How does a binder hold a surface that mixes greasy and aromatic side chains with acidic ones and with backbone groups in need of hydrogen bonds? This is the problem posed by a site on the lasso peptide biosynthesis PqqD family chaperone from Actinomycetes.

Target sequence: MFNFLRRSKRPVLTSASTEYGHVVLDESRGQYWHLNDSALQILQSLRDGGDRKTTADLLVSHYGISPESARHDVDVACKELEEVGLL

Starting nanobody: QVQLVESGGGLVQAGGSLRLSCAASGSTDRLLAMGWYRQAPGKQRELVAVILSTGGTYYADSVEGRSTISSDNAKNTVYLQLSSLKPEDTAVYYCNALVLTGGSVLGDEQYWGQGTQVTVSS

Structure prediction before any mutation:
């Protein structure tokens, strides 16, 4: 079962859980990818209007990692997600 | 490495039905999803349907209500049943698979079959 990631004017992304994370589908381009849990959280936060700092704070809170590690993870995820057109 | 082999394509009259098959072999223990794309002459390749290893399905609007994707895990095979076929369904149909690699943020690799031709005559 695919679920809407959010209601917005942007193209709709949908996601569905897998044993290892989530499949994310871009219906407008007919492409899909697999993201782990943290990558999906980063994607959702940034698409919901969050900035990188707020997104990193969510990772620190949720996963208990250092702020420096969270910032690095967000920066890496942003780059990869932008390259495939999800951001 | 995963290998995908499509079968079941052919020539069919409008209003008819076909069942496409895609057999996966190789390193399939981390298979996340399988899907079908199609490409008609002079058009971009488009997604038709996806089935996840967990059983979830997706259908493009152009085939919703006229297609069913299903799997037979014992045979590592995915099927696409097409019905009420129209000349605009004429295309090469490609099977694809998404396999977990455990790498970067996008943690997956895609494999493609060589395609099977579906031709719908009026």
């Amino acid at each position: 079962m695919f679920n809407f990631l959010r209601r917005s004017k942007r193209p709709v992304l949908t996601s569905a859980s897998t044993e290892y994370g989530h499949v994310v589908l871009d219906e407008s381009r007919g492409q899909y990818w697999h993201l782990n849990d943290s990558a999906l959280q980063i994607l959702q936060s940034l698409r919901d209007g969050g900035d990188r700092k707020t997104t990193a704070d969510l990772l620190v809170s949720h996963y208990g990692i250092s702020p420096e590690s969270a910032r690095h993870d967000v920066d890496v995820a942003c780059k990869e997600l932008e390259e495939v057109g999800l951001l | 490495q995963v290998q995908l082999v499509e079968s079941g394509g052919g020539l069919v009259q409008a209003g008819g039905s076909l069942r496409l098959s895609c057999a996966a072999s190789g390193s399939t223990d981390r298979l996340l999803a399988m899907g079908w794309y199609r490409q008609a002459p002079g058009k971009q390749r488009e997604l038709v349907a996806v089935i996840l290893s967990t059983g979830g399905t997706y259908y493009a609007d152009s085939v919703e209500g006229r297609s069913t994707i299903s799997s037979d895990n014992a045979k590592n095979t995915v099927y696409l049943q097409l019905s009420s076929l129209k000349p605009e369904d004429t295309a090469v149909y490609y099977c694809n698979a998404l396999v977990l690699t455990g790498g970067s943020v996008l943690g997956d690799e895609q494999y493609w079959g060589q395609g099977t031709q579906v031709t719908v005559s009026s």

Numbering runs sequentially along each chain, without an antibody scheme. All structures and outcomes here are computed predictions, and none is a laboratory measurement.

At the outset, the binder's framework and its three loops, CDR1, CDR2 and CDR3, cover the target strands around Tyr32 and His34. CDR3 also reaches the target helix bearing Glu80. Each variant is built on, and compared with, the best design so far.

Q: What happens when Leu32Asn in CDR1, Leu52Pro in CDR2 and Asp108Leu in CDR3 are combined?

A: The variant ranks far worse and cannot be placed reliably on the target. Originally, the leucines touch target Tyr20, His34 and Val23, while Asp108 hydrogen-bonds to the target His34 backbone. All three loops change, so no single mutation can be blamed.

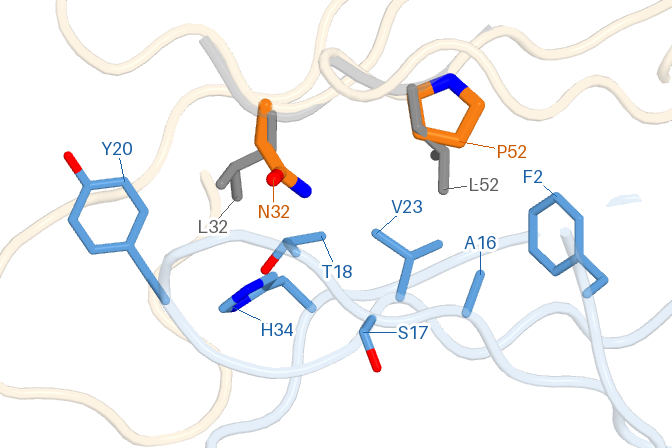
Leu52Pro and Leu32Asn laid onto the earlier pose near target Tyr20, Val23 and His34, with old side chains gray, new ones orange and target residues blue. Here and below, any dashes link polar atoms that lie close in one sampled model; a bond that most other predictions lack is treated as absent in the text.

Q: How does Val105Thr in CDR3 fare?

A: It is predicted to be neutral and is not kept. Threonine, similar to valine in shape, retains contact with target Ala77 and Glu80 and adds Ala39 and Leu81, without evident benefit.

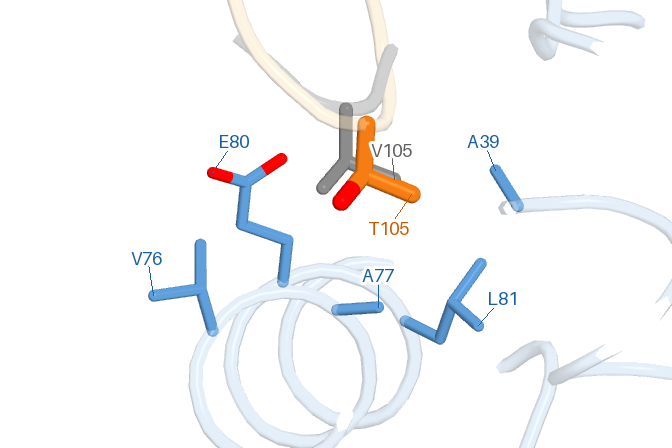
Val105Thr beside target Ala39, Ala77, Glu80 and Leu81.

Q: What does Tyr58Ala in CDR2 do?

A: It is predicted to impair binding severely. The tyrosine lies against target Leu25 and Glu27, and without it the binding mode becomes uncertain. A methyl group probably covers too little of this patch.

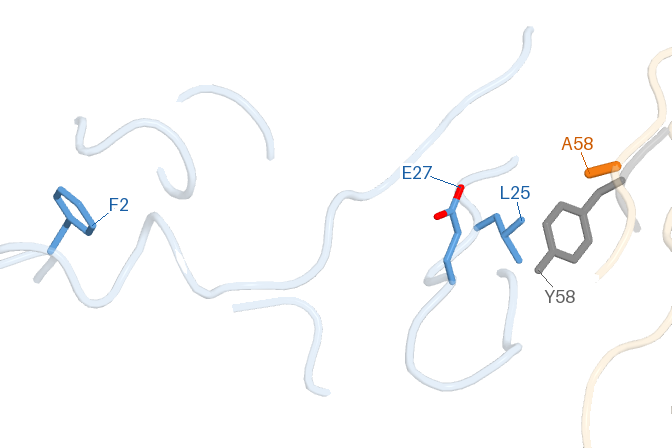
Tyr58Ala near target Leu25 and Glu27.

Q: And its neighbor, Thr57Ile?

A: The ranking is essentially unchanged, and threonine stays. Neither side chain consistently meets the target, which likely explains the indifference.

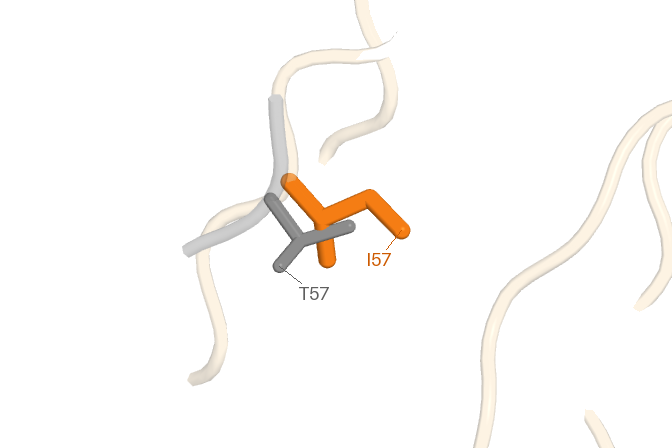
Thr57Ile, with no target residue close enough to draw.

Q: What follows from Leu100Ile in CDR3?

A: The variant underperforms in silico. Both isomers touch target Tyr20, but the backbone of binder Val105 loses its hydrogen bond to target Glu80. Branching nearer the backbone may shift the loop.

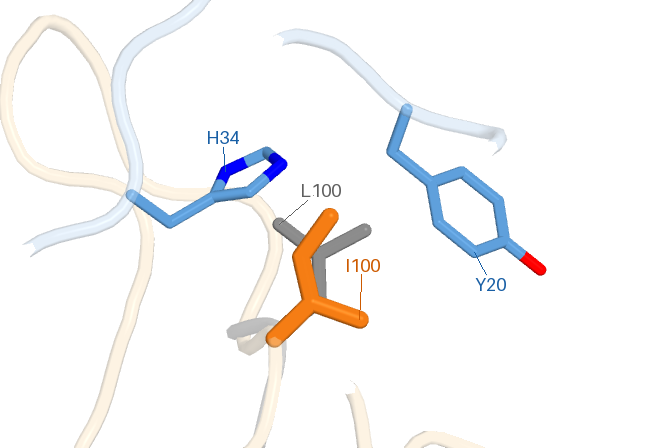
Leu100Ile beside target Tyr20 and His34.

Q: How do Leu32Phe, Leu52Phe and Leu106Tyr, one in each loop, fare together?

A: This is expected to be a much weaker binder, with no dependable docking arrangement. Leu106 normally nestles among target Trp33, Leu35 and Val84, while the other leucines meet target Tyr20, His34 and Val23. Rings may be too bulky at one or more of these positions.

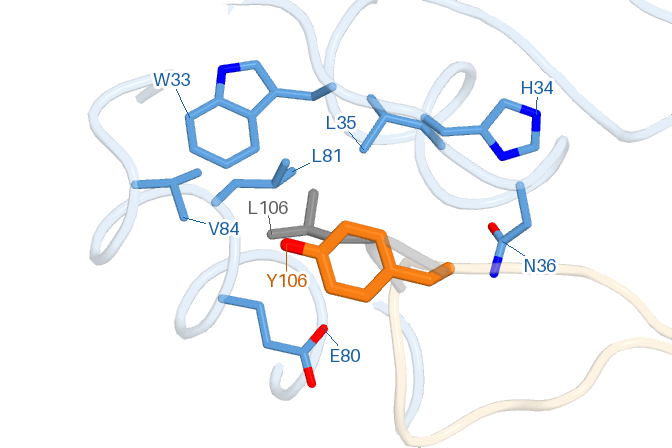
Leu106Tyr among target Trp33, Leu35, Glu80 and Val84.

Q: What is the effect of Gly35Ser in CDR1?

A: It ranks about the same and is set aside. Glycine only grazes target Tyr32, whereas serine hydrogen-bonds to it. Binder Gln110 gains contact with that tyrosine and binder Tyr37 loses it, so the changes may cancel.

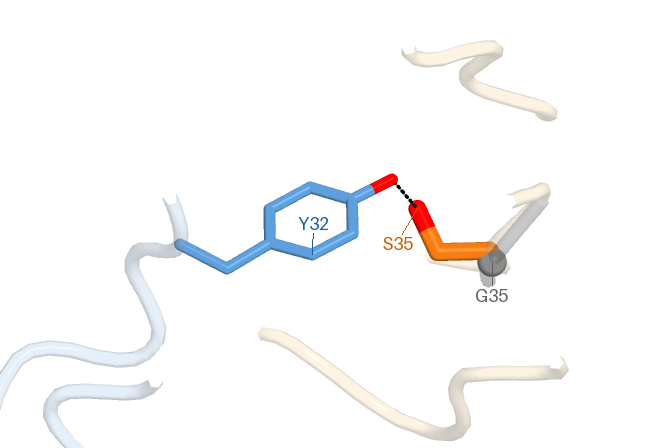
Gly35Ser next to target Tyr32.

Q: What about Tyr58Asn in CDR2?

A: It is predicted to be strongly deleterious, leaving the complex poorly defined. Polar asparagine replaces tyrosine no better than alanine does, suggesting that target Leu25 and Glu27 favor a broad ring.

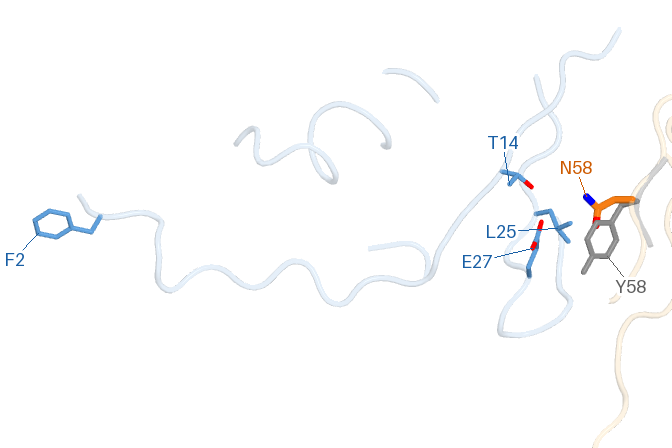
Tyr58Asn near target Thr14, Leu25 and Glu27.

Q: How does Ser53Asp in CDR2 compare?

A: It ranks better and becomes the best design so far. Serine has no lasting contact, but aspartate rests against target Thr18 and Glu19 and hydrogen-bonds to the Glu19 backbone. Carboxylates are good acceptors for backbone NH groups, which may outweigh the nearby negative charge.

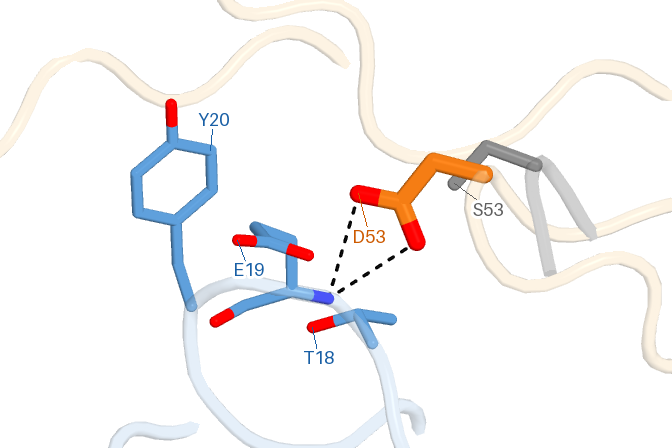
Ser53Asp beside target Thr18, Glu19 and Tyr20.

Q: With Asp53 in place, what does Leu32Tyr in CDR1 do?

A: The variant underperforms badly in silico, and no trustworthy pose emerges. Leucine fits against target Tyr20 and His34, where a longer, rigid tyrosine plausibly lacks room.

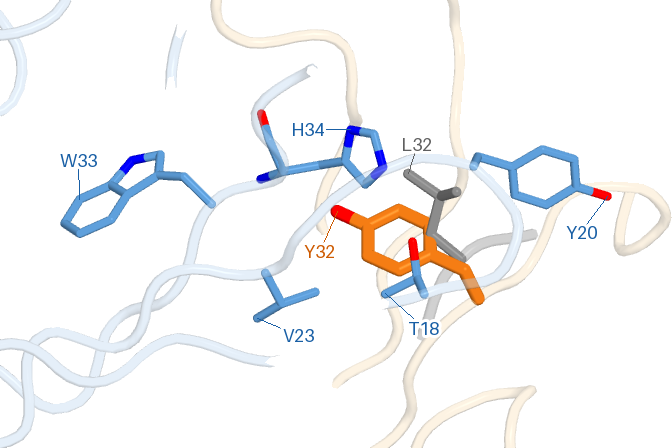
Leu32Tyr near target Tyr20, Val23 and His34.

Q: What comes of Gly107Asn in CDR3?

A: It is predicted to improve binding greatly and is carried forward. Glycine scarcely reaches target His34. Asparagine lies against it, pairs with it backbone to backbone and makes a further hydrogen bond to it. The backbone of binder Ser104 also gains a bond to target Asn36, although binder Val105 loses its bond to target Glu80. The new bonds probably fasten CDR3 along the target strand.

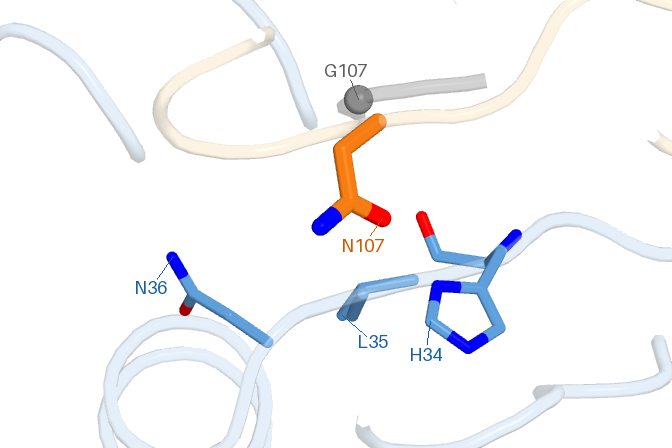
Gly107Asn alongside target His34, Leu35 and Asn36.

Q: How does Val105Ala fare in this CDR3?

A: The predicted effect is neutral, so valine remains. Valine touches target Val76, Ala77, Glu80 and Leu81. Alanine keeps only the Ala77 packing, but its backbone bonds to target Asn36 and Glu80, apparently an even trade.

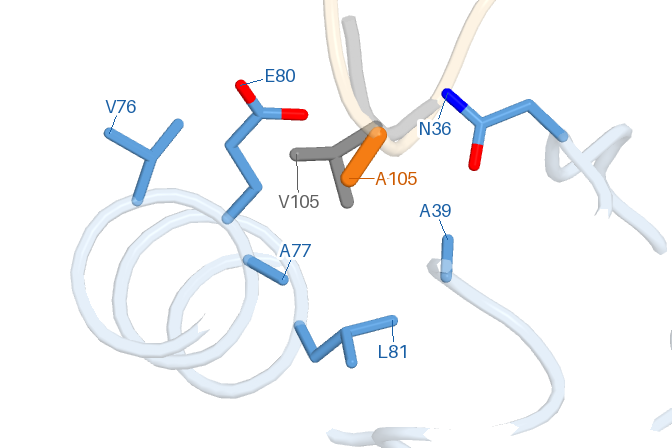
Val105Ala near target Asn36, Ala77 and Glu80.

Q: What does Leu98Met in CDR3 do?

A: It ranks about level and is not adopted. Methionine preserves leucine's contacts with target Tyr32 and Trp33 and also reaches His34. A flexible nonpolar chain seems an adequate substitute.

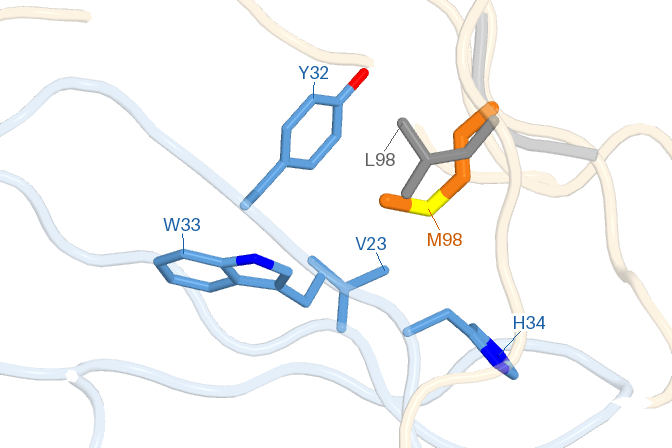
Leu98Met beside target Tyr32, Trp33 and His34.

Q: And Leu98Trp?

A: This variant ranks far worse. Tryptophan touches the same target residues as methionine, but binder Tyr37 switches its hydrogen bond from the backbone of target Gly30 to that of Tyr32, and binder Leu106 loses target Trp33. The large ring probably displaces its neighbors.

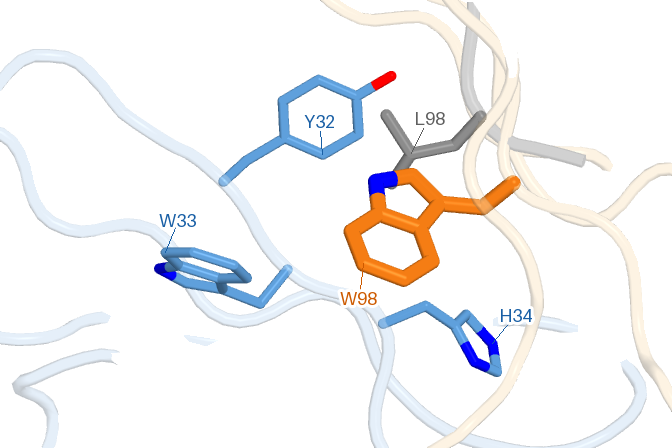
Leu98Trp beside target Tyr32, Trp33 and His34.

Q: What is the effect of Asp53Asn in CDR2?

A: It is predicted to impair binding. Despite its similar size, asparagine loses the hold on target Thr18 and Glu19, and binder Thr54 loses its bond to the target Ser17 backbone. Since serine also fails to engage here, the carboxylate itself appears to matter.

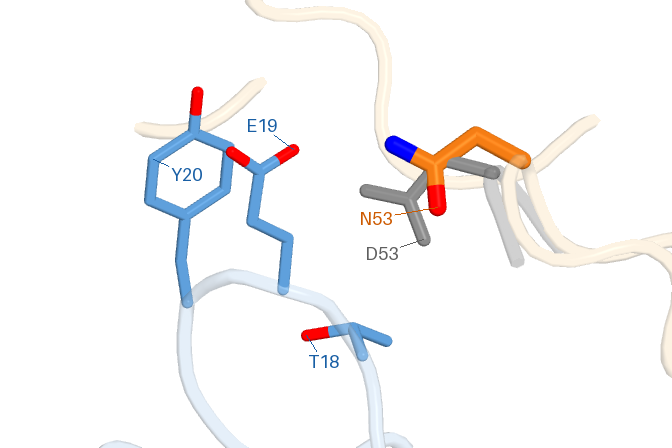
Asp53Asn near target Thr18, Glu19 and Tyr20.

Q: How does Asp108Phe in CDR3 compare?

A: It performs about equally in silico and is not retained. Phenylalanine still meets target Trp33 and His34 but lacks aspartate's bond to the His34 backbone, and binder Gln110 loses its bond to target Tyr32. Aromatic packing may compensate.

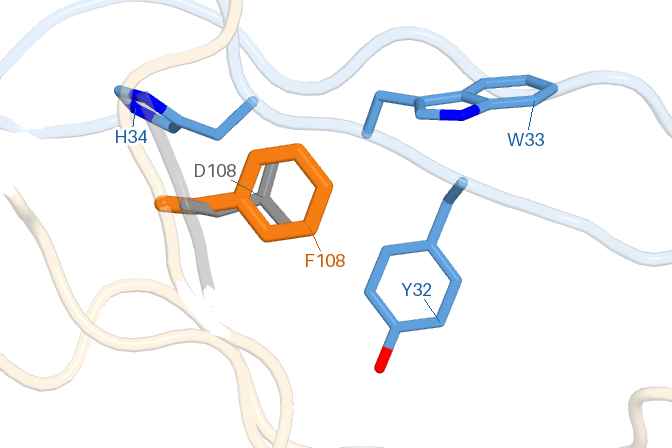
Asp108Phe beside target Tyr32, Trp33 and His34.

Q: What happens with Asp53Gly in CDR2 plus Asn96Tyr and Ser104Asn in CDR3?

A: A much weaker binder is expected. Glycine gives up target Thr18 and Glu19, and tyrosine touches target Tyr32 without the hydrogen bond that Asn96 supplies. Position 104 keeps its backbone bond to target Asn36. Either loss could contribute, but the effects cannot be separated.

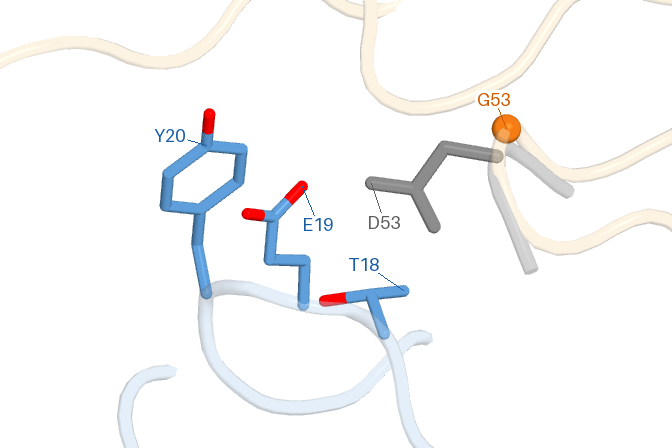
Asp53Gly near target Thr18, Glu19 and Tyr20.

Q: What happens with Leu52Val in CDR2 plus Val105Ala and Asp108His in CDR3?

A: The variant outperforms the best design so far in silico and replaces it. Val52 keeps target Ala16 and Val23 and adds Thr18. Ala105 again trades helix packing for backbone bonds to target Asn36 and Glu80. His108 offers target Trp33 and His34 a ring while preserving the bond to the His34 backbone. Val105Ala alone is neutral, so the gain presumably involves the other mutations or the combination.

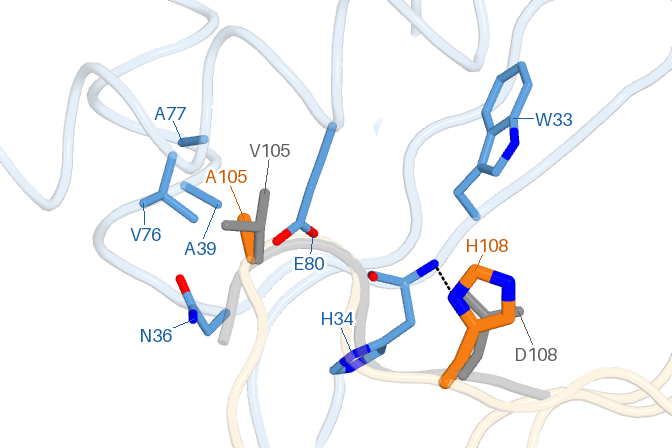
Val105Ala and Asp108His near target Trp33, His34, Asn36 and Glu80.

Q: How do Asp53Gly and Tyr58Ala in CDR2 fare with Ala105Val in CDR3?

A: Together they are predicted to be deleterious and are dropped. Gly53 lets go of target Thr18 and Glu19, while Ala58 loses target Glu27 and only brushes Leu25. Val105 regains helix contacts. Earlier variants point to the CDR2 losses as the likely cause, though this one isolates neither.

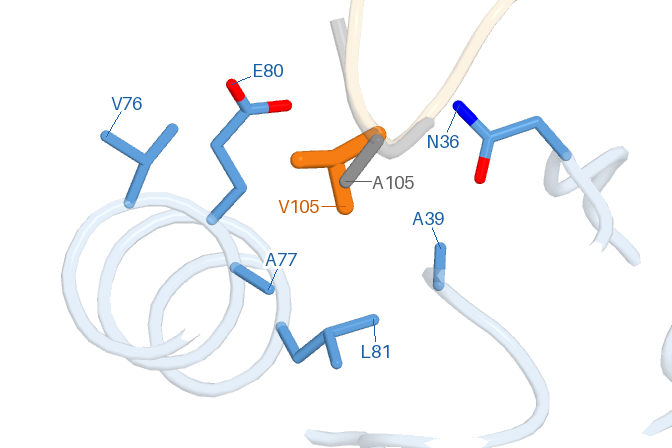
Ala105Val among target Asn36, Ala39, Ala77, Glu80 and Leu81.

The best design overall carries Leu52Val, Ser53Asp, Val105Ala, Gly107Asn and Asp108His. It ranks far better than the start, and its interface is predicted with confidence.

Final sequence: QVQLVESGGGLVQAGGSLRLSCAASGSTDRLLAMGWYRQAPGKQRELVAVIVDTGGTYYADSVEGRSTISSDNAKNTVYLQLSSLKPEDTAVYYCNALVLTGGSALNHEQYWGQGTQVTVSS

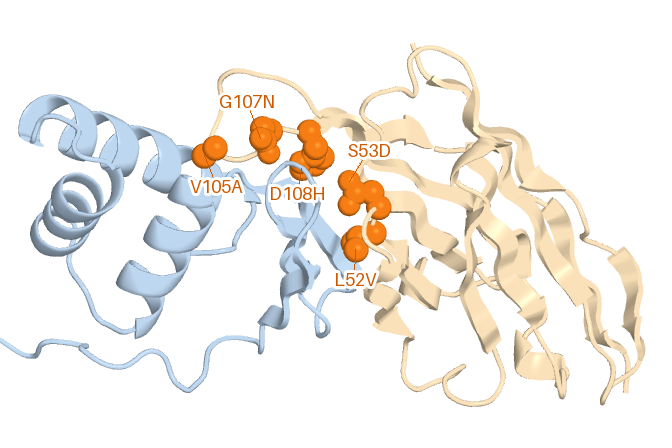
The final complex, with the target pale blue, the binder pale orange and side chains that differ from the start as orange spheres.

For this target, the predictions favor a binder that hydrogen-bonds to exposed backbone. Binder Asn107 does so at target His34 and gives the largest gain, while binder Asp53 does so at target Glu19. Around them, the favored packing comes from binder Tyr58 over target Leu25 and Glu27, Leu32 and Leu100 against target Tyr20, and leucine or methionine at 98 against target Tyr32 and Trp33. Binder Val52, Asn96, Leu106 and His108 also belong to the preferred interface, though none is assessed alone. Position 105 accepts alanine, valine or threonine, and 108 tolerates a ring.

The predictions argue against tyrosine at 32, tryptophan at 98, isoleucine at 100, a small side chain at 58 and loss of the carboxylate at 53. Extra contacts alone do not ensure a better ranking, especially when added bulk disturbs the neighbors.